Interviewer: What surface of the target does this binder cover?

Designer: A patch of strands and loops, with adjoining helical residues, on a carboxypeptidase regulatory-like domain-containing protein from Betaproteobacteria. It mixes valines and tyrosines with glutamines and acidic side chains.

Interviewer: The target sequence is: MNTIHSQQYSALMLGLLLGLAPLALHAEDAMPATLQAANLQIQQQNGIAYLSGGVGQDESQAIKQSAGYSLHLTFSEGGGQYVVGVDVDIRTSKGQPVLSLQQVGPLLYADLPAGSYRVDASYMGMRQQRNVQLGRNGSRSLNFNWR

The starting minibinder is: MSEEQKDQAENFAPKFKKLFKKYGLGRNVSEEEIKNVLREVAETAKTDEEAWELFKERLKDVLGISEEEIEKGEKLLYNKLMGFLANLPLERFQ

Predicted starting complex, target first:
């Protein structure tokens, strides 16, 4: 339940967060307000921080406005409609596992170290693979579309 | 900007119809019936959870797809509905 007052401040106090729970005891200020307002959590796997979501305008804008994610993945079908239910497997070019997620989309932003990666995305049994080189600065965007 | 490009029920109704056919869900459901259900869900539900529950209710009550059939295709139906919602040009959580 949320009481409508002078618009959209409400959720900041919840401190939802926390797969890192014990450590976040006093570090609530580190969570960006836009992610809290969209009820999103920064997640980790293998030391890689990532954001997954984008169902609804608030989620997609919060993810797209987030800084610090070197790889930006967008998943769509047909004429560009966003999809959900994509399985993603990212490995280094030498085959070491980096990130393995199921049922994500339409957005996945991940903070990968500089290096060469192979990104596999599968939607409804249809698999695509892309290679990407990430530098020390900036980000790379990959769009996966299934016709 | 053409508003039909923003009416995602038109884009998604054929996608749902294909799912129904491929997985044997329900009778031969028309795209128009599916579009009307999708529009109602988009206009009514405030959360993903509300959208999913309303959609399932309408699958049963309007589209004649049984609870057993919904369970059979649940993951695919849920994912496709979430895709539909992800393309809507609005809203926020409360």
């Amino acid at each position: 339940m949320n009481t409508i007052h002078s618009q959209q401040y409400s959720a900041l106090m919840l401190g939802l967060l926390l797969g890192l729970a014990p450590l976040a005891l006093h570090a609530e200020d580190a969570m960006p307000a836009t992610l809290q307002a969209a009820n999103l959590q920064i997640q980790q796997q293998n030391g890689i921080a990532y954001l997954s979501g984008g169902v609804g305008q608030d989620e997609s804008q919060a993810i797209k406005q987030s800084a610090g994610y070197s790889l930006h993945l967008t998943f769509s079908e047909g004429g560009g409609q966003y999809v959900v239910g994509v399985d993603v497997d990212i490995r280094t070019s030498k085959g070491q596992p980096v990130l393995s997620l199921q049922q994500v989309g339409p957005l996945l932003y991940a903070d990968l170290p500089a290096g060469s990666y192979r990104v596999d995305a599968s939607y409804m049994g249809m698999r695509q693979q892309r290679n990407v080189q990430l530098g020390r600065n900036g980000s790379r965007s990959l769009n996966f579309n299934w016709r | 900007m053409s508003e039909e490009q923003k009416d995602q029920a038109e884009n998604f109704a054929p996608k749902f119809k294909k799912l129904f056919k491929k997985y044997g869900l329900g009778r031969n459901v028309s795209e128009e019936e599916i579009k009307n259900v999708l529009r109602e869900v988009a206009e009514t539900a405030k959360t993903d959870e509300e959208a999913w529950e309303l959609f399932k209710e309408r699958l049963k009550d309007v589209l004649g797809i049984s609870e057993e059939e919904i369970e059979k295709g649940e993951k695919l139906l849920y994912n496709k509905l979430m895709g539909f919602l992800a393309n809507l040009p609005l809203e926020r959580f409360q």

How do they meet?

Designer: Every structure and binding outcome here comes from prediction, not measurement. The binder's first helix meets target Glu77 and Gln81, while its fourth lies across target Val55, Tyr82, Val84 and Gln103, then runs into a tail loop.

Interviewer: For the first round, evaluate Asp48 to Arg in the binder against the starting design.

Designer: It probably outperforms the start by a wide margin, and becomes the current lead. Asp48, on the third helix, puts a negative charge near target Glu59. Arginine forms a salt bridge with that glutamate and rests against target Val55, so the gain plausibly comes from turning repulsion into attraction. Binder Glu91 also gains a backbone hydrogen bond with target Asp58.

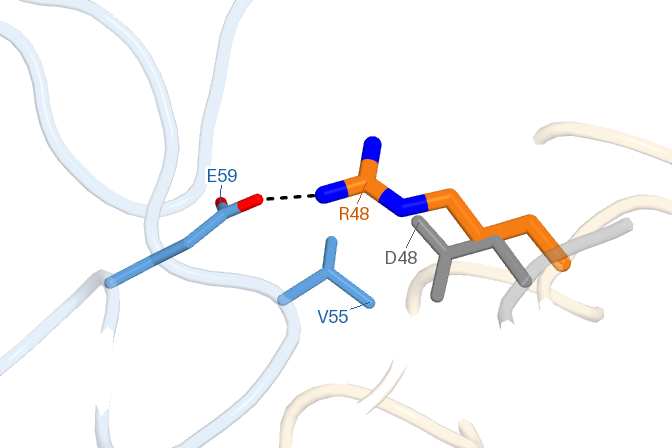
Asp48 to Arg, with the old side chain gray, the new one orange, and target Val55 and Glu59 blue. Throughout, dashed lines are the polar contacts of just the one model drawn; a bond that most other predictions lack is treated as absent in the text.

Interviewer: Is Phe93 to Ile harmful or helpful?

Designer: Helpful, the prediction says, and it is carried forward. In the tail, phenylalanine only grazes target Val55 and Asp58, whereas isoleucine settles against Val55. The smaller, branched side chain seems to fit that hydrophobic spot better. Binder Arg48 also adds a hydrogen bond to the same valine's backbone.

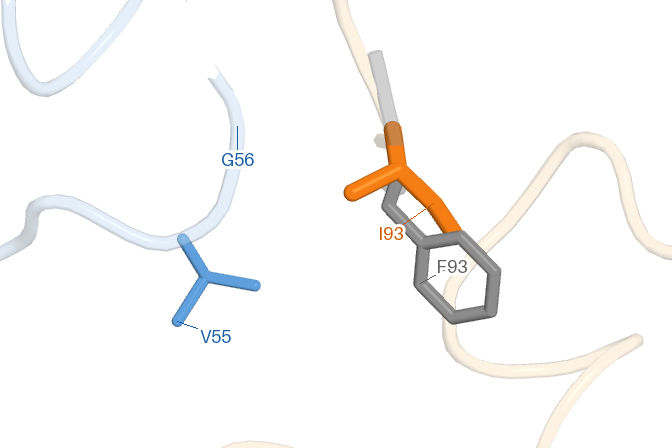
Phe93 to Ile beside target Val55 and Gly56.

Interviewer: How does Phe12 to Tyr stack up against the current lead?

Designer: Far behind it in predicted binding. Either ring on the first helix contacts target Gln81, and tyrosine adds a hydrogen bond to the backbone of target Tyr82, while binder Arg48 loses its bond to target Val55. Stripping water from the hydroxyl may cost more than the new bond repays, but the contacts don't explain so large a drop.

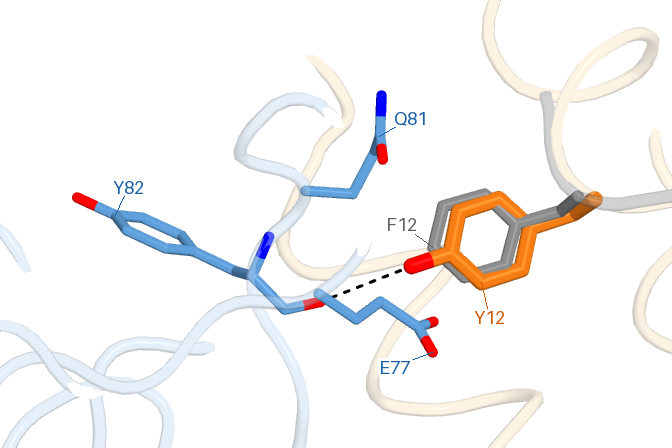
Phe12 to Tyr with target Glu77, Gln81 and Tyr82.

Interviewer: What verdict would you give Lys75 to Leu with Gln94 to Arg?

Designer: Neutral; modelled binding is about flat, and neither is kept. Leucine on the fourth helix contacts target Gln103, as lysine does. At the tail's tip, arginine replaces glancing contacts with a salt bridge to target Asp58, packing against Ala38 and a hydrogen bond to the Ala37 backbone. Those additions may be worth little, or the two mutations may cancel.

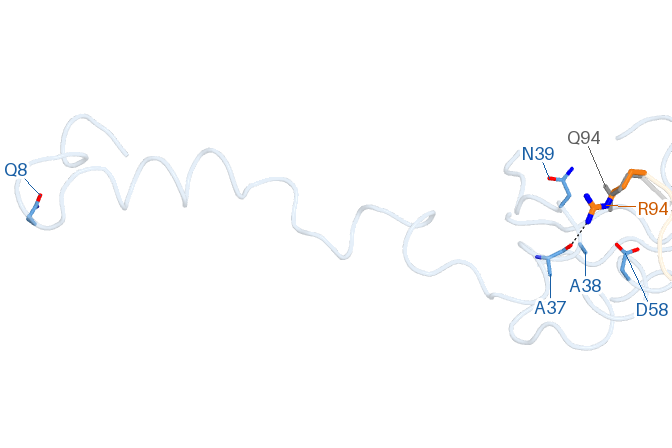
Gln94 to Arg near target Ala37, Ala38, Asn39 and Asp58.

Interviewer: Tell me what Ala86 to Gly with Arg92 to Leu does to affinity.

Designer: It sharply lowers predicted affinity. Ala86, on the fourth helix, nestles against target Val55, Tyr82 and Pro106, while glycine only skims the surface. In the tail, leucine gives up arginine's contact with target Asp58, and binder Glu91 loses its backbone bond there. The missing methyl, a looser helix or the lost positive charge could each contribute.

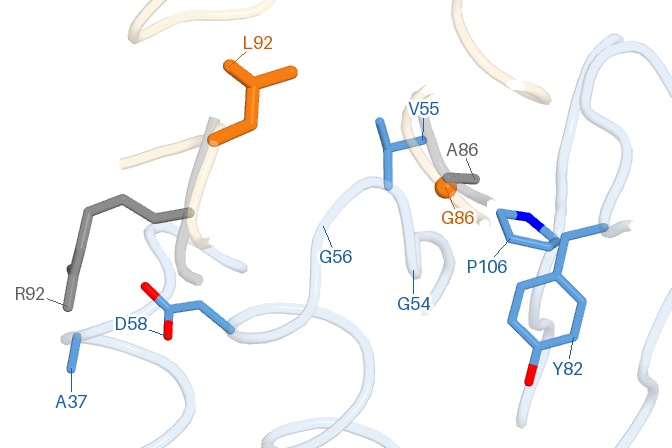
Ala86 to Gly and Arg92 to Leu with target Val55, Asp58, Tyr82 and Pro106.

Interviewer: Evaluate Leu90 to Val with Glu91 to Leu.

Designer: The pair probably underperforms the current lead. The original residues make backbone-to-backbone hydrogen bonds with target Gln57 and Asp58, and their replacements merely brush Gln57. Binder Ile93 also slips off target Val55, suggesting that one or both mutations shift the tail.

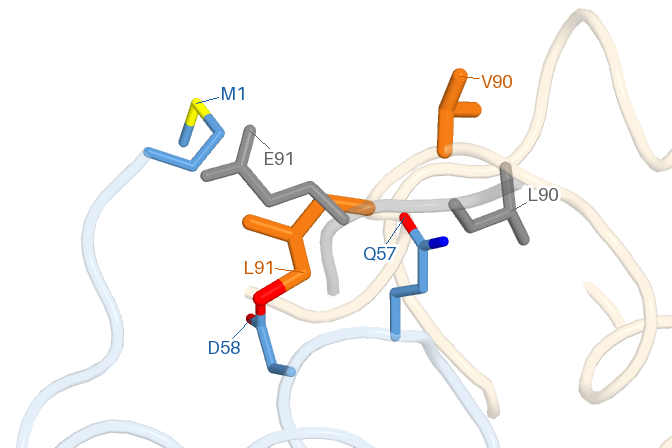
Leu90 to Val and Glu91 to Leu near target Gln57 and Asp58.

Interviewer: Is Ile93 to Tyr harmful or helpful?

Designer: Harmful, apparently, in the model. Isoleucine's packing against target Val55 gives way to faint contact with Val55 and Glu59. Like phenylalanine, this aromatic residue seems a poorer fit here.

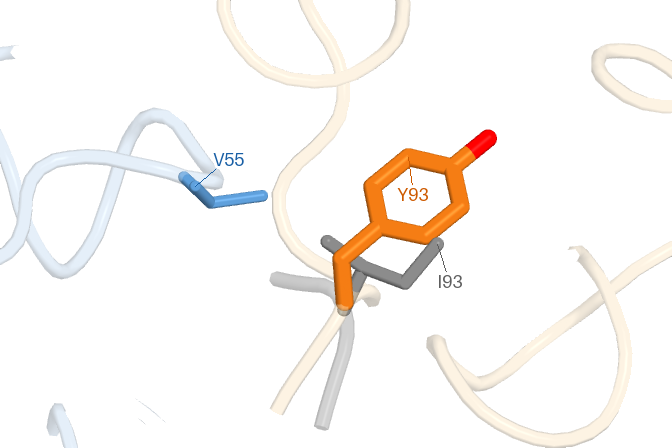
Ile93 to Tyr beside target Val55, with the old binder laid onto the new pose.

Interviewer: How does Glu91 to His compare with the current lead?

Designer: Behind it, as computed. Histidine lies against target Asp58 but loses the backbone bond to it. Binder Arg92 also loses its contact with that aspartate, and binder Leu90 and Arg48 lose their hydrogen bonds to target Gln57 and Val55. The new contact seems to come at the expense of the tail's seating.

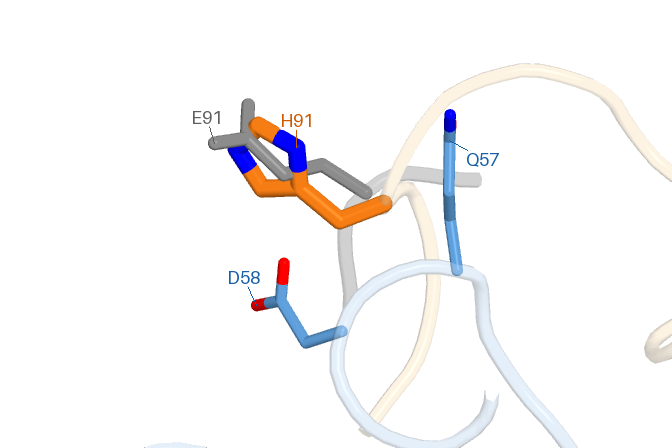
Glu91 to His with target Gln57 and Asp58.

Interviewer: Your verdict on Leu85 to Trp with Arg92 to Ser?

Designer: Unfavourable; expected binding goes down. Tryptophan on the fourth helix presses against target Val55, which leucine hardly reaches. But serine drops arginine's contact with target Asp58, and the tail's backbone bonds to Gln57 and Asp58 disappear. Those losses may outweigh the packing, though neither mutation can be singled out.

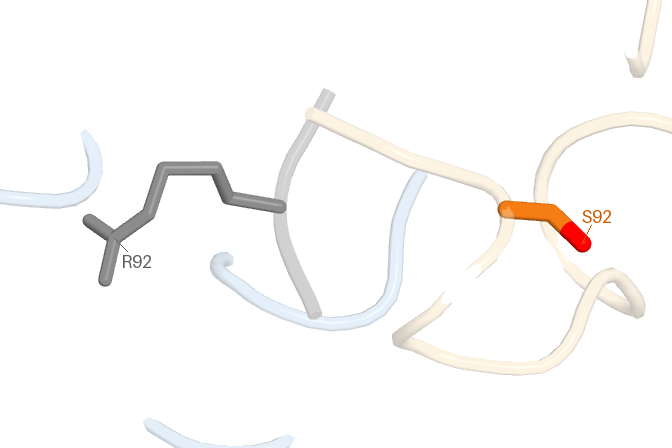
Arg92 to Ser, with the old binder laid onto the new pose and no target residue close enough to draw.

Interviewer: What does Leu19 to Phe with Met82 to Arg do to affinity?

Designer: It lowers modelled affinity a great deal. Position 19, on the first helix, touches target Met124 either way. Arginine on the fourth helix keeps methionine's contact with target Val84 and adds Val55, but a charge against two valines is plausibly costly. Binder Lys15 also loses its salt bridge to target Glu77, and binder Glu91 its backbone bond. Either mutation could be responsible.

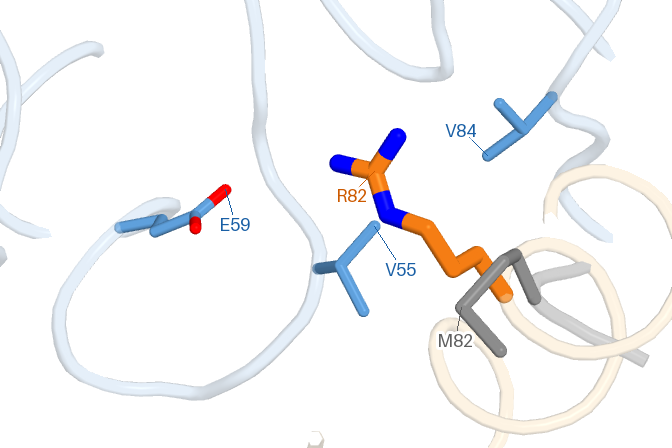
Met82 to Arg among target Val55, Glu59 and Val84.

Interviewer: Evaluate Lys15 to Met with Ile93 to Gln.

Designer: It probably falls far short of the current lead. Lys15 has a salt bridge to target Glu77 and a hydrogen bond to Gln81, and methionine makes neither. Glutamine in the tail loses isoleucine's hold on target Val55, as does binder Ala86. Both swaps look mismatched, one nonpolar at a polar site and the other the reverse, but their shares are unknown.

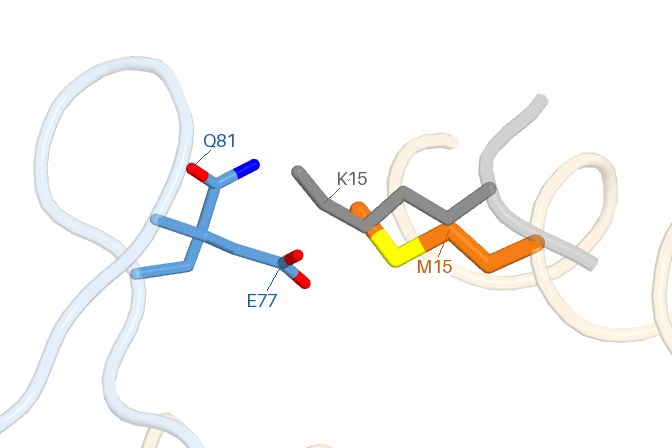
Lys15 to Met with target Glu77 and Gln81.

Interviewer: Is Phe12 to Tyr with Leu90 to Pro harmful or helpful?

Designer: Very harmful, by the prediction. Tyrosine again bonds to the backbone of target Tyr82. Proline, which has no amide hydrogen, touches target Gln57 without leucine's backbone bond, and binder Glu91 and Arg92 lose contacts with target Asp58. Tyrosine alone gives a large drop in its earlier round, so proline's part is uncertain.

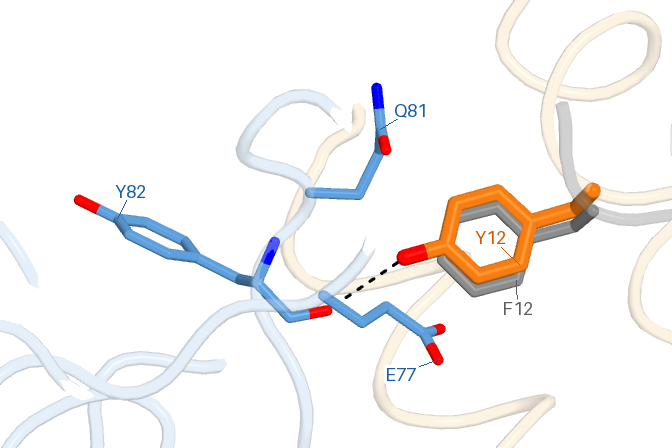
Phe12 to Tyr beside target Glu77, Gln81 and Tyr82.

Interviewer: How does Ala9 to Val with Pro89 to Gly stack up?

Designer: Ahead on predicted binding, so both join the current lead. Position 9, on the first helix, has no lasting target contact before or after. In the tail, proline scarcely meets target Gln57, while glycine's backbone hydrogen-bonds to it. Flexibility may permit that bond, though valine could help indirectly. Binder Ala86 loses contact with target Tyr82, and binder Arg48 its hydrogen bond to target Val55, so neither interaction seems essential.

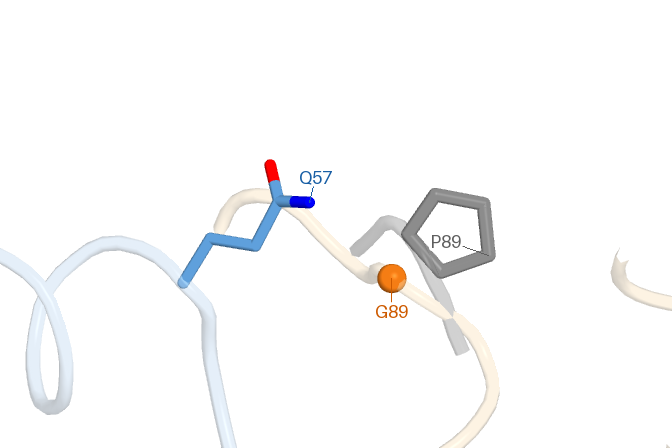
Pro89 to Gly beside target Gln57.

Interviewer: What verdict does Glu91 to Tyr get?

Designer: Unfavourable; computed binding falls below the new lead's. Tyrosine keeps the backbone bond with target Asp58, leans on that residue and adds a backbone bond with Gln57. The contacts don't explain the decline.

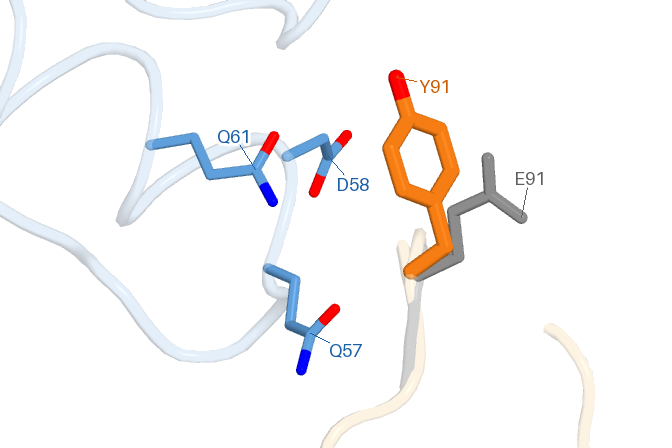
Glu91 to Tyr with target Gln57, Asp58 and Gln61.

Interviewer: Tell me what Lys15 to Arg with Asn87 to Arg does to affinity.

Designer: It greatly lowers expected affinity. Arg15 still touches target Glu77, but without lysine's salt bridge or its bond to Gln81. On the fourth helix, Arg87 trades asparagine's hydrogen bond to the target Tyr82 backbone for bonds to Gly80 and Gln57, and binder Leu90 loses its backbone bond. One or both arginines may be too long for the original geometry.

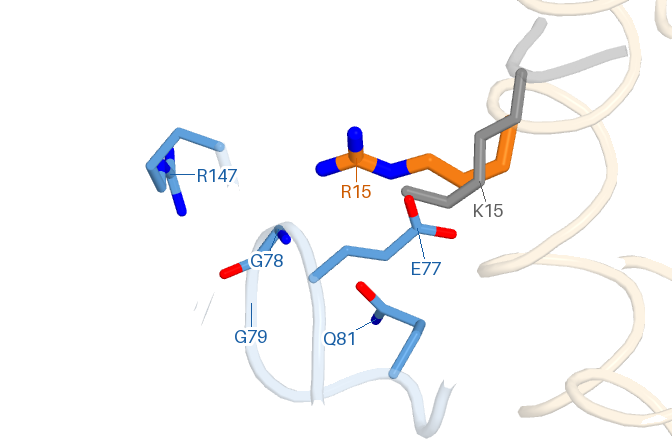
Lys15 to Arg near target Glu77, Gln81 and Arg147.

Interviewer: Which design comes out best overall?

Designer: The one carrying Asp48 to Arg, Phe93 to Ile, Ala9 to Val and Pro89 to Gly. It is predicted to bind far better than the start, with a confidently modelled interface.

Its sequence is: MSEEQKDQVENFAPKFKKLFKKYGLGRNVSEEEIKNVLREVAETAKTREEAWELFKERLKDVLGISEEEIEKGEKLLYNKLMGFLANLGLERIQ

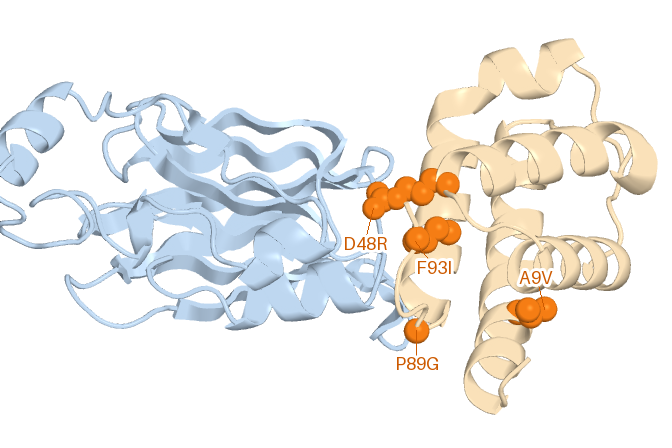
The final complex, with the target pale blue, the binder pale orange and side chains that differ from the start as orange spheres.

Interviewer: So what does this target want from a binder?

Designer: Most clearly, the predictions favor a positive charge at binder position 48, facing target Glu59, and a branched aliphatic side chain at 93, against target Val55. They also favor a tail whose backbone bonds to target Gln57 and Asp58, here through binder Gly89, Leu90 and Glu91, with Arg92 forming a salt bridge to that aspartate.

On the binder's helices, they favor Phe12 against target Gln81. Paired mutations suggest keeping Lys15 for target Glu77, Met82 for target Val84, Ala86 for target Val55 and Pro106, and Asn87 for the target Tyr82 backbone. Binder Asn79 and Lys80 also make polar contacts, but are never varied.

Avoid an acid at 48, aromatics at 93, tyrosine at 12, and histidine or tyrosine at 91. Extra contacts alone are a poor guide, since several variants add them and still lose predicted affinity.